A histidine on a helix, with valine, threonine and cysteine side chains on nearby loops, marks the binding site on this target, a bacterial dinitrogenase iron-molybdenum cofactor biosynthesis domain-containing protein. The binder is a nanobody. All structures and binding effects here are computed, not measured.

Target: MPMRVAIPDWDGHVSPVLDNANRCLLIEIEDGSVIGRETVVLAEGSPSSRALQLVKLRVDVLICCTITHALEAAIASHGVRVIRHICGSVKEVIDAFTVGGMIPQGFIMPGCLRRHREWEPPPE

Starting nanobody: QVQLQESGGGLVQPGGSLRLSCAASGSDFSELLLGWYRQPPGKQREWVATIDEDGEKYYADSVKGRFAISRDNAKNTVYLQMNDLKPEDTAVYYCNAIEGPKESWGQGTQVTVSS

Computed backbone of the complex, before any changes:
């Protein structure tokens, strides 16, 4: 069965904050290949309402940059796998995901704190 | 609903620094996902930086290495330290907070980088 992956998308980039994202790229992956894609609208709503939207879209995996704890918990409670800290170009994310077979727990795009800790500006 | 108030904006020369502050009230600050956005003259508002509930920090490519976001939960304040400022950083800077489905914005503080 194809894997259904959701990526909040704003102008070709993973939306920085899922909680205020209003659209999502939905891709289907089978045997390491993208076999379908469509853009869907994410309606405003509570964490529970937004989570149910992903369930109705039959999403297996959500890839996002930042997300509140409340929304992440709501999504995960429905068995959707949440991969967070993935920022930057949607194309690069899709390419990495399909080539690697999955985004590893340590997959960190440019701009993610854990991968870029040494370039972080000095604290106040 | 969370109320946000920015401060620290002003006029600065290229290469200079400014520190923006955003004081929050009306909610449990430790549970807020906080960010900075900016609106350059005649352009759409764009994302600058986010700091999540766990203190993880995220930056737009255009500001990486120059800007630092931080939060002080004891003072209910989020900061944006802006170093090596450039004319293209000229914008109204807005504080943003997300608490569940609610999103709150400050009124904005002007930053102008000019000779």
């Amino acid at each position: 069965m194809p894997m259904r992956v959701a990526i909040p998308d704003w102008d070709g980039h993973v939306s920085p904050v899922l909680d205020n994202a209003n659209r999502c790229l939905l891709i289907e992956i089978e045997d390491g290949s993208v076999i379908g894609r469509e853009t869907v609208v994410l309606a405003e709503g509570s964490p529970s309402s937004r989570a149910l939207q992903l369930v109705k879209l039959r999403v297996d995996v959500l890839i996002c940059c930042t997300i509140t704890h409340a929304l992440e918990a709501a999504i995960a409670s429905h068995g959707v796998r949440v991969i967070r800290h993935i920022c930057g170009s949607v194309k690069e994310v899709i390419d990495a995901f399909t080539v690697g077979g999955m985004i590893p727990q340590g997959f960190i795009m440019p701009g993610c704190l854990r991968r870029h800790r040494e370039w972080e500006p000095p604290p106040e | 609903q969370v109320q946000l108030q920015e401060s620290g904006g002003g006029l600065v020369q290229p290469g200079g620094s400014l520190r923006l502050s955003c004081a929050a009230s009306g909610s449990d600050f430790s549970e807020l996902l906080l960010g900075w956005y900016r609106q350059p003259p005649g352009k759409q508002r764009e994302w600058v930086a986010t700091i999540d509930e766990d203190g993880e920090k995220y930056y737009a490519d255009s500001v990486k290495g120059r800007f630092a976001i931080s939060r002080d939960n004891a003072k209910n304040t989020v900061y944006l330290q802006m170093n090596d400022l450039k004319p293209e950083d000229t914008a109204v800077y807005y504080c943003n907070a997300i608490e569940g489905p609610k999103e709150s914005w400050g009124q904005g503080t002007q930053v102008t980088v000019s000779s």

Numbering runs sequentially along each chain, not by an antibody scheme. Mutations are always in the nanobody, and each mutant is built from and compared with the incumbent, the best design so far.

## Two histidines

What does Leu33→His + Lys57→Ser + Ile98→His do? Predicted affinity falls sharply. Leu33 in CDR1 and Ile98 in CDR3 both lie against target Val17 and Thr68, while Lys57 is peripheral. The mutant has no reliable placement, perhaps because polar rings suit this largely nonpolar patch poorly.

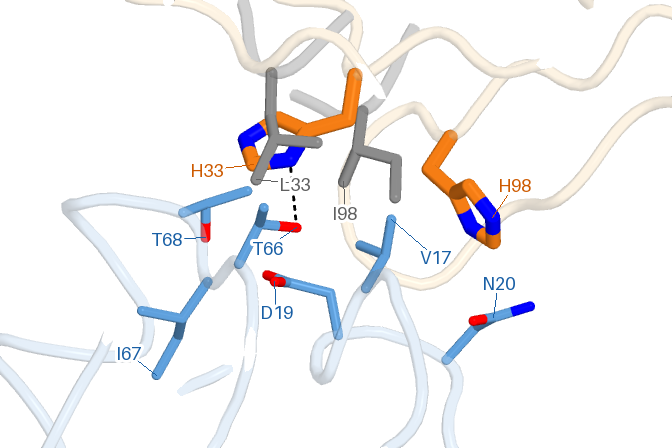
Leu33→His and Ile98→His near target Val17 and Thr68, with old side chains gray, new ones orange and target residues blue. The close-ups each come from a single predicted structure, whose polar contacts are dashed; some don't hold up in repeat predictions, and the text doesn't count them.

## Entering CDR2

How does Thr50→Gln + Tyr59→Ala fare? The modelled interaction gets much weaker. Thr50 rests on target Thr66, whereas the longer glutamine meets target Val17 in a shifted pose, and Leu33 loses that valine. Position 59 makes no steady contact either way, so crowding at 50 is a plausible cause.

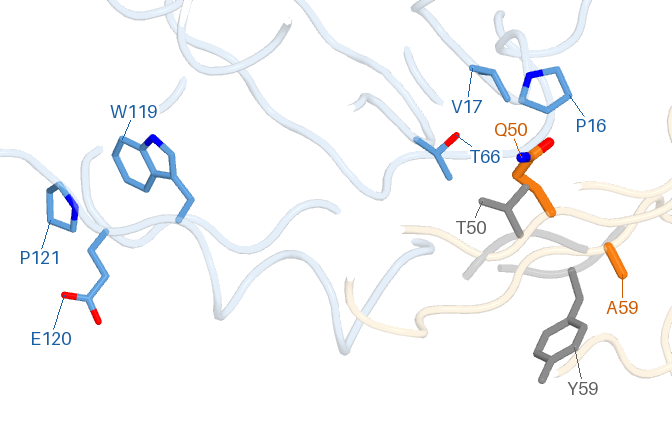
Thr50→Gln and Tyr59→Ala with target Val17, Thr66 and Pro121.

## Two glutamates and a glycine

What follows from Glu53→Ala + Glu56→Gly + Gly100→Asn? A large predicted loss. Glu53 lies along target Thr68 and His69 and hydrogen-bonds to the latter's backbone, Glu56 touches target Leu113, and Gly100 grazes target Asp19 and Pro47. Trimming the glutamates may cost those contacts, but the new pose is too uncertain to tell.

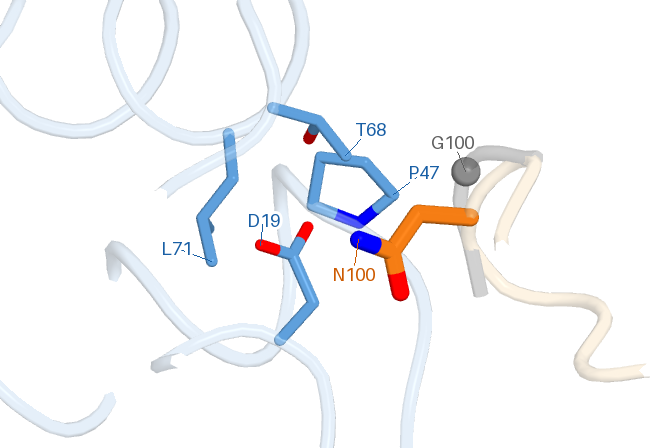
Gly100→Asn overlaid on the incumbent's pose, near target Asp19 and Pro47.

## Leucine for tyrosine

How does Gly55→Asp + Tyr58→Leu compare? It is inferior by the score. Tyr58 covers target Cys65, Thr66, His85, Cys87 and Cys112 and hydrogen-bonds to His85. Leucine loses that bond and Cys112, while position 55 stays out of steady contact. The pose shifts and gains hydrogen bonds elsewhere, apparently too little compensation.

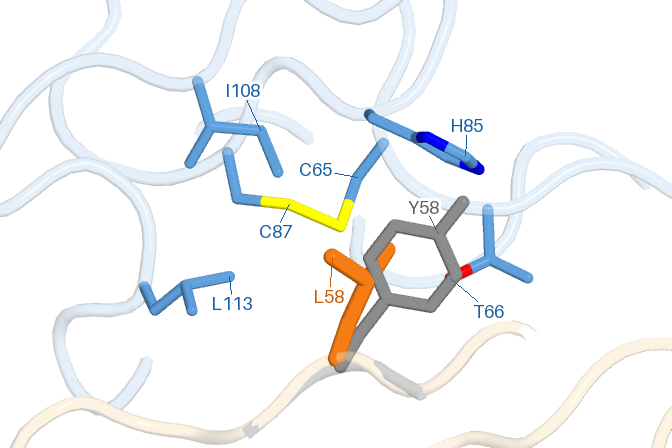
Tyr58→Leu beside target Thr66, His85 and Cys87, with the old binder overlaid on the new pose.

## Across two loops

What about Gly55→Leu + Tyr59→Arg + Glu103→Gln? Predicted binding is far weaker, with no dependable pose. Only Glu103 has a steady contact to lose, a hydrogen bond to target Asn20. Glutamine could also make one, so the contacts leave this result unexplained.

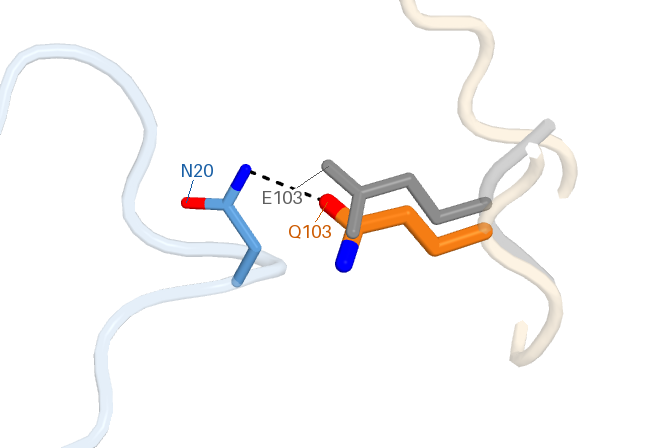
Glu103→Gln beside target Asn20.

## One methylene, one hydroxyl

What does Glu56→Asp + Tyr58→Phe bring? Predicted affinity rises, and this mutant becomes the incumbent. Asp56 trades contact with target Leu113 for a salt bridge to target Arg115. Phe58 gives up the hydrogen bond and target Cys112 but still covers target Cys65, Thr66, His85 and Cys87. The hydroxyl seems dispensable, though either mutation could supply the gain.

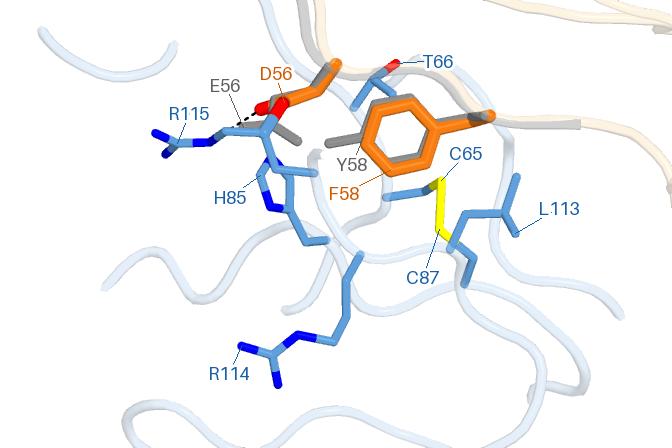
Glu56→Asp and Tyr58→Phe with target His85, Cys87 and Arg115.

## Three close relatives

How does Leu33→Ile + Ile98→Val + Glu103→Asp perform? The modelled interaction gets stronger, and all three carry forward. Ile33 adds target Thr66 to leucine's partners, Val17, Ile67 and Thr68. Val98 keeps target Asp19 and exchanges Asn20 and Thr68 for Val17, while Asp103 retains the hydrogen bond to target Asn20. Together, these compact side chains probably fit more snugly.

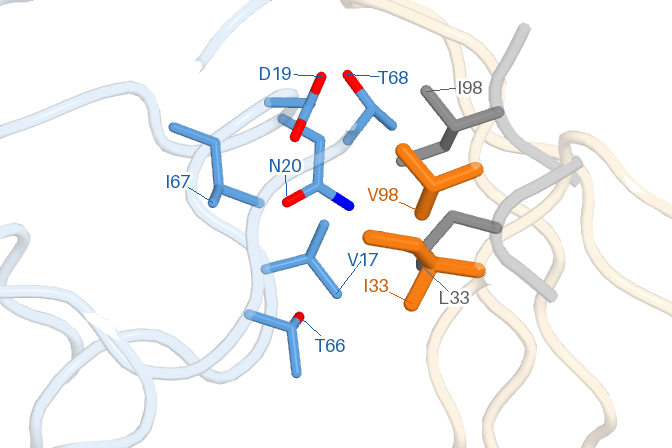
Leu33→Ile and Ile98→Val around target Val17, Asp19 and Thr66.

## The CDR3 tip

What comes of Glu31→Asp + Pro101→Gly + Lys102→Ser? A predicted gain, making this the new incumbent. Pro101 leans on target Gly45, whereas glycine only brushes target residues 45 to 47, and positions 31 and 102 make no steady contact. The pose shifts, possibly through added loop flexibility, but the contacts do not explain the gain.

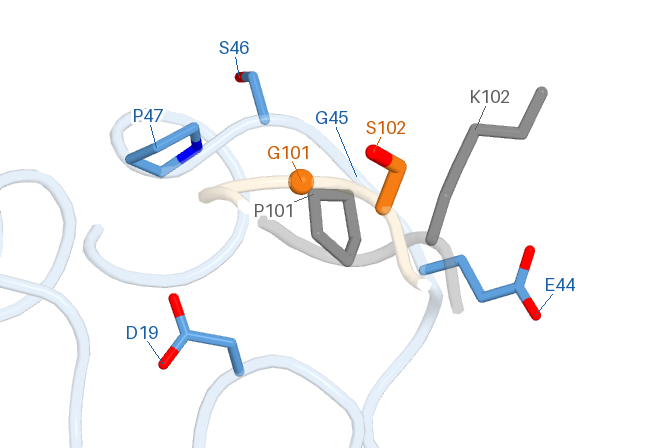
Pro101→Gly and Lys102→Ser near target Gly45, Ser46 and Pro47.

## CDR1 with CDR3

Where does Ile33→Leu + Val98→Ala + Gly101→Glu lead? Predicted binding is weaker. The nanobody docks differently: positions 33 and 98 leave target Val17, with Leu33 meeting target Ser49 and Leu52 instead. Glu101 sits near the like-charged target Glu44. Since leucine occupies the original site in earlier designs, the small alanine or the added charge is the likelier culprit.

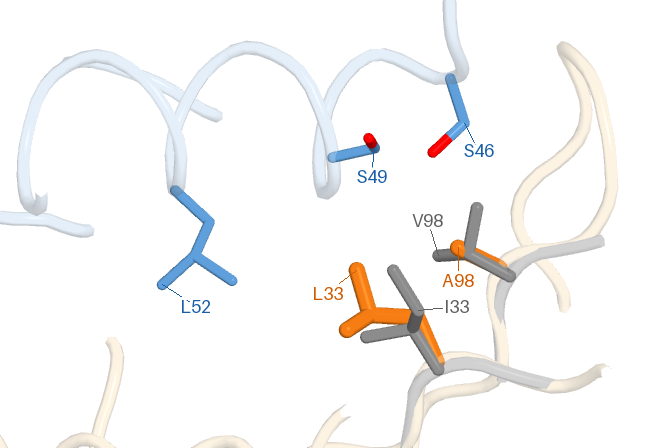
Ile33→Leu and Val98→Ala near target Ser46, Ser49 and Leu52, with the old binder overlaid on the new pose.

## An amide and a ring

What is the effect of Val98→Asn + Gly100→His? Predicted affinity falls. Asn98 keeps target Val17 but loses Asp19, and His100 presses against target Pro47 and Ala70 where glycine scarcely touches the surface. The pose shifts, suggesting unwelcome bulk at 100 or a poor polar match at 98.

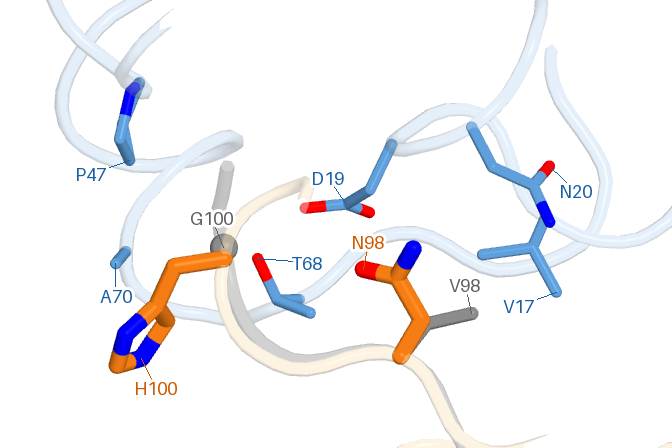
Val98→Asn and Gly100→His among target Val17, Asp19, Pro47 and Ala70.

## Arginine at 53

How does Glu53→Arg + Ser102→Gly + Asp103→Glu rank? It is inferior by the score. Arg53 loses target Thr68 and hydrogen-bonds to the backbone of target Ile67 instead of His69. As the pose shifts, neighboring Asp54 also loses its bond to target His69. Position 102 stays clear and Glu103 still holds target Asn20, which points toward position 53.

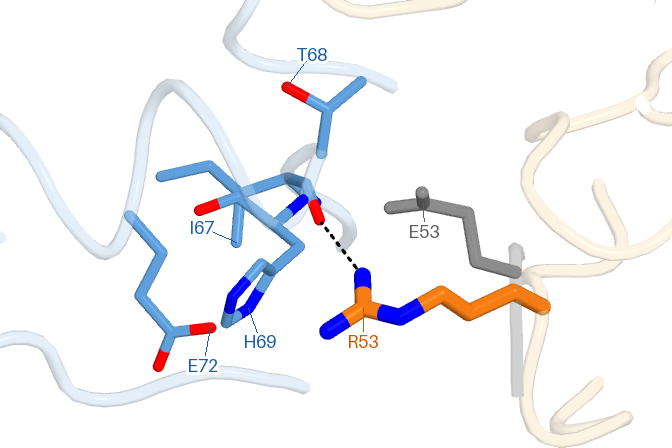
Glu53→Arg beside target Ile67, Thr68 and His69.

## Two lysines

What happens with Glu53→Lys + Asp103→Lys? The modelled interaction gets far weaker. The lysines still touch target His69 and Asn20, respectively, but neither keeps its predecessor's hydrogen bond. In the shifted pose, Asp54 loses both its bond to target His69 and its salt bridge to target Arg84. Lysine cannot accept hydrogen bonds as a carboxylate does, which may explain the damage.

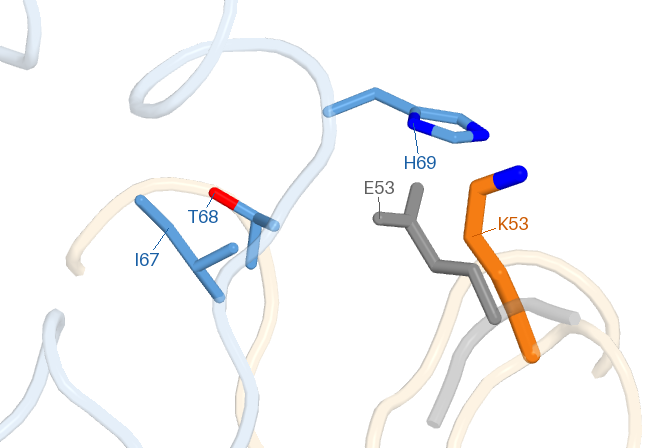
Glu53→Lys beside target Thr68 and His69.

## Positions 54 and 58

What does Asp54→Asn + Phe58→Leu yield? A predicted loss. Neutral Asn54 keeps the hydrogen bond to target His69 but forfeits the salt bridge to target Arg84. Leu58 touches the same residues as phenylalanine, though perhaps less fully without a flat ring. Either change could be responsible.

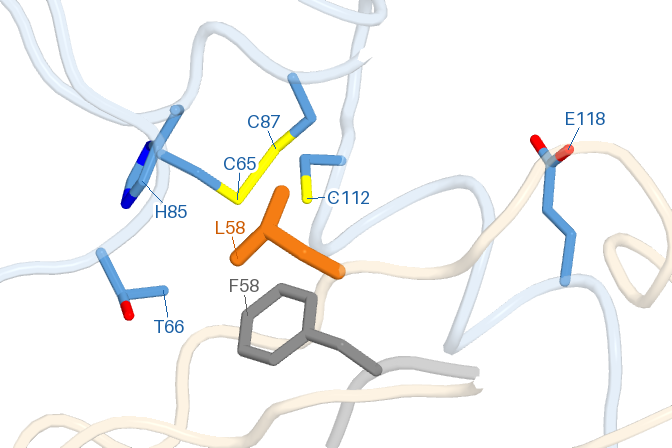
Phe58→Leu against target Cys65, Thr66, His85 and Cys87.

## Serines and a glutamine

How does Ile33→Ser + Tyr59→Gln + Asn96→Ser turn out? Predicted affinity drops steeply, and no trustworthy pose emerges. Tyr59 and Asn96 only skim target Pro121 and Asn20. Ile33 spans target Val17, Thr66, Ile67 and Thr68, so replacing it with small, polar serine is the likeliest cause.

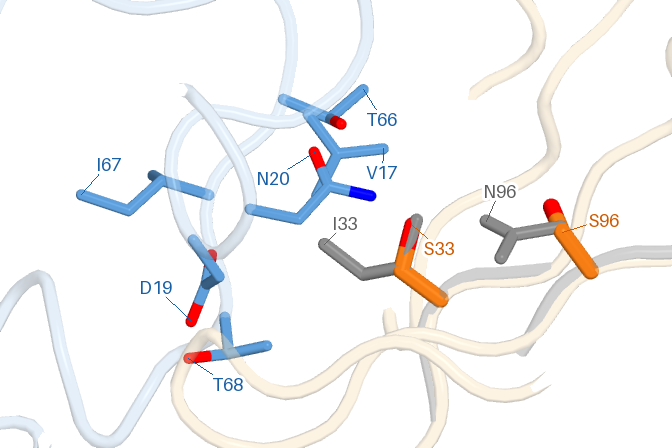
Ile33→Ser and Asn96→Ser overlaid on the incumbent's pose, near target Val17, Asn20 and Thr68.

## One arginine, two reversions

What about Ile33→Arg + Phe58→Tyr + Asp103→Glu? Predicted binding is much weaker, and the placement is unresolved. Tyr58 and Glu103 both make good contacts in the starting design. Suspicion therefore falls on Arg33, which would put a long, charged side chain against target Val17 and Ile67.

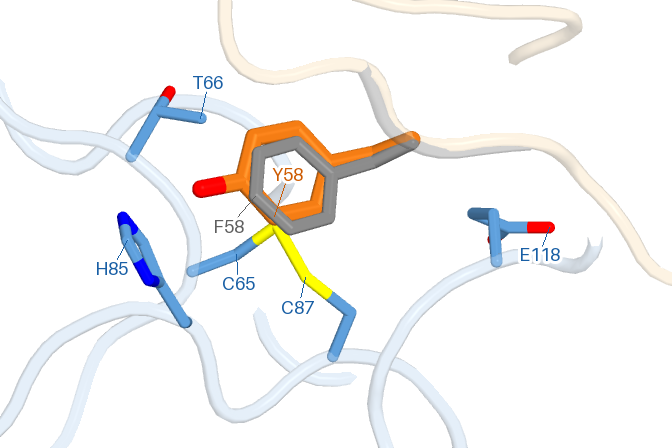
Phe58→Tyr overlaid on the incumbent's pose, beside target Thr66, His85 and Cys87.

## Tyrosine at 53

How does Glu53→Tyr + Asn96→Asp compare? The modelled interaction gets weaker. Tyr53 still touches target Thr68 and His69, but its hydrogen bond moves to the backbone of target Ile67. The pose shifts, and Asp54 loses its links to target His69 and Arg84. Position 96 merely grazes target Asn20 either way, so the ring probably disturbs CDR2.

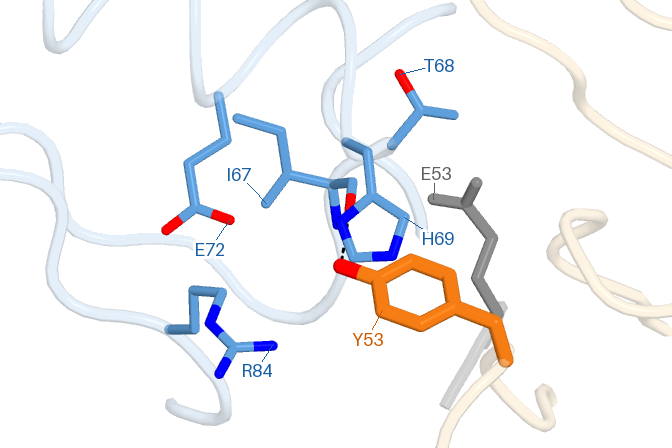
Glu53→Tyr near target Ile67, His69 and Arg84.

## What the target wants

The best design is the incumbent set by the CDR3 tip mutant. It carries Glu31→Asp + Leu33→Ile + Glu56→Asp + Tyr58→Phe + Ile98→Val + Pro101→Gly + Lys102→Ser + Glu103→Asp. Its predicted binding is far stronger than the starting nanobody's, and its interface is confidently modelled.

Final nanobody: QVQLQESGGGLVQPGGSLRLSCAASGSDFSDLILGWYRQPPGKQREWVATIDEDGDKFYADSVKGRFAISRDNAKNTVYLQMNDLKPEDTAVYYCNAVEGGSDSWGQGTQVTVSS

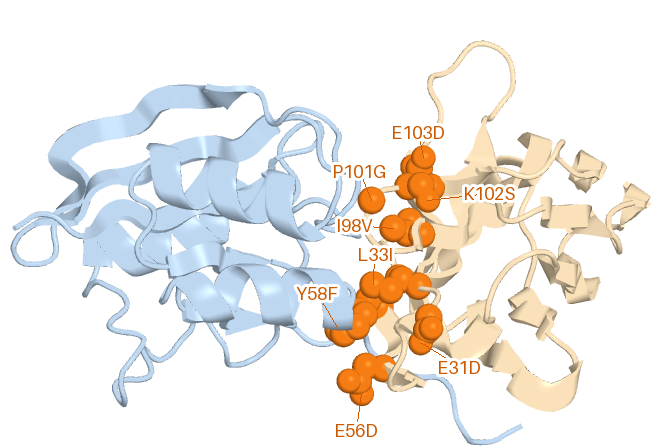
The final complex, with the target pale blue, the nanobody pale orange and side chains that differ from the start as orange spheres.

The predictions favor branched, nonpolar side chains around target Val17, namely Ile33 and Val98. Compact Thr50 suits target Thr66, and aromatic Phe58 covers target Cys65, Thr66, His85 and Cys87. Framework Tyr37 and Trp47 add contact with target Trp10.

Around that core, they favor acids: Glu53 and Asp54 at target His69, Asp54 also pairing with target Arg84, Asp56 now hydrogen-bonding to target His85, and Asp103 at target Asn20. Glycines at 100 and 101 keep the CDR3 tip small.

They disfavor polar or charged side chains at 33 and 98, glutamine at 50, basic or aromatic replacements at 53, leucine at 58, bulk at 100 and an acid at 101. Because every mutant combines mutations, each single-position preference remains an inference.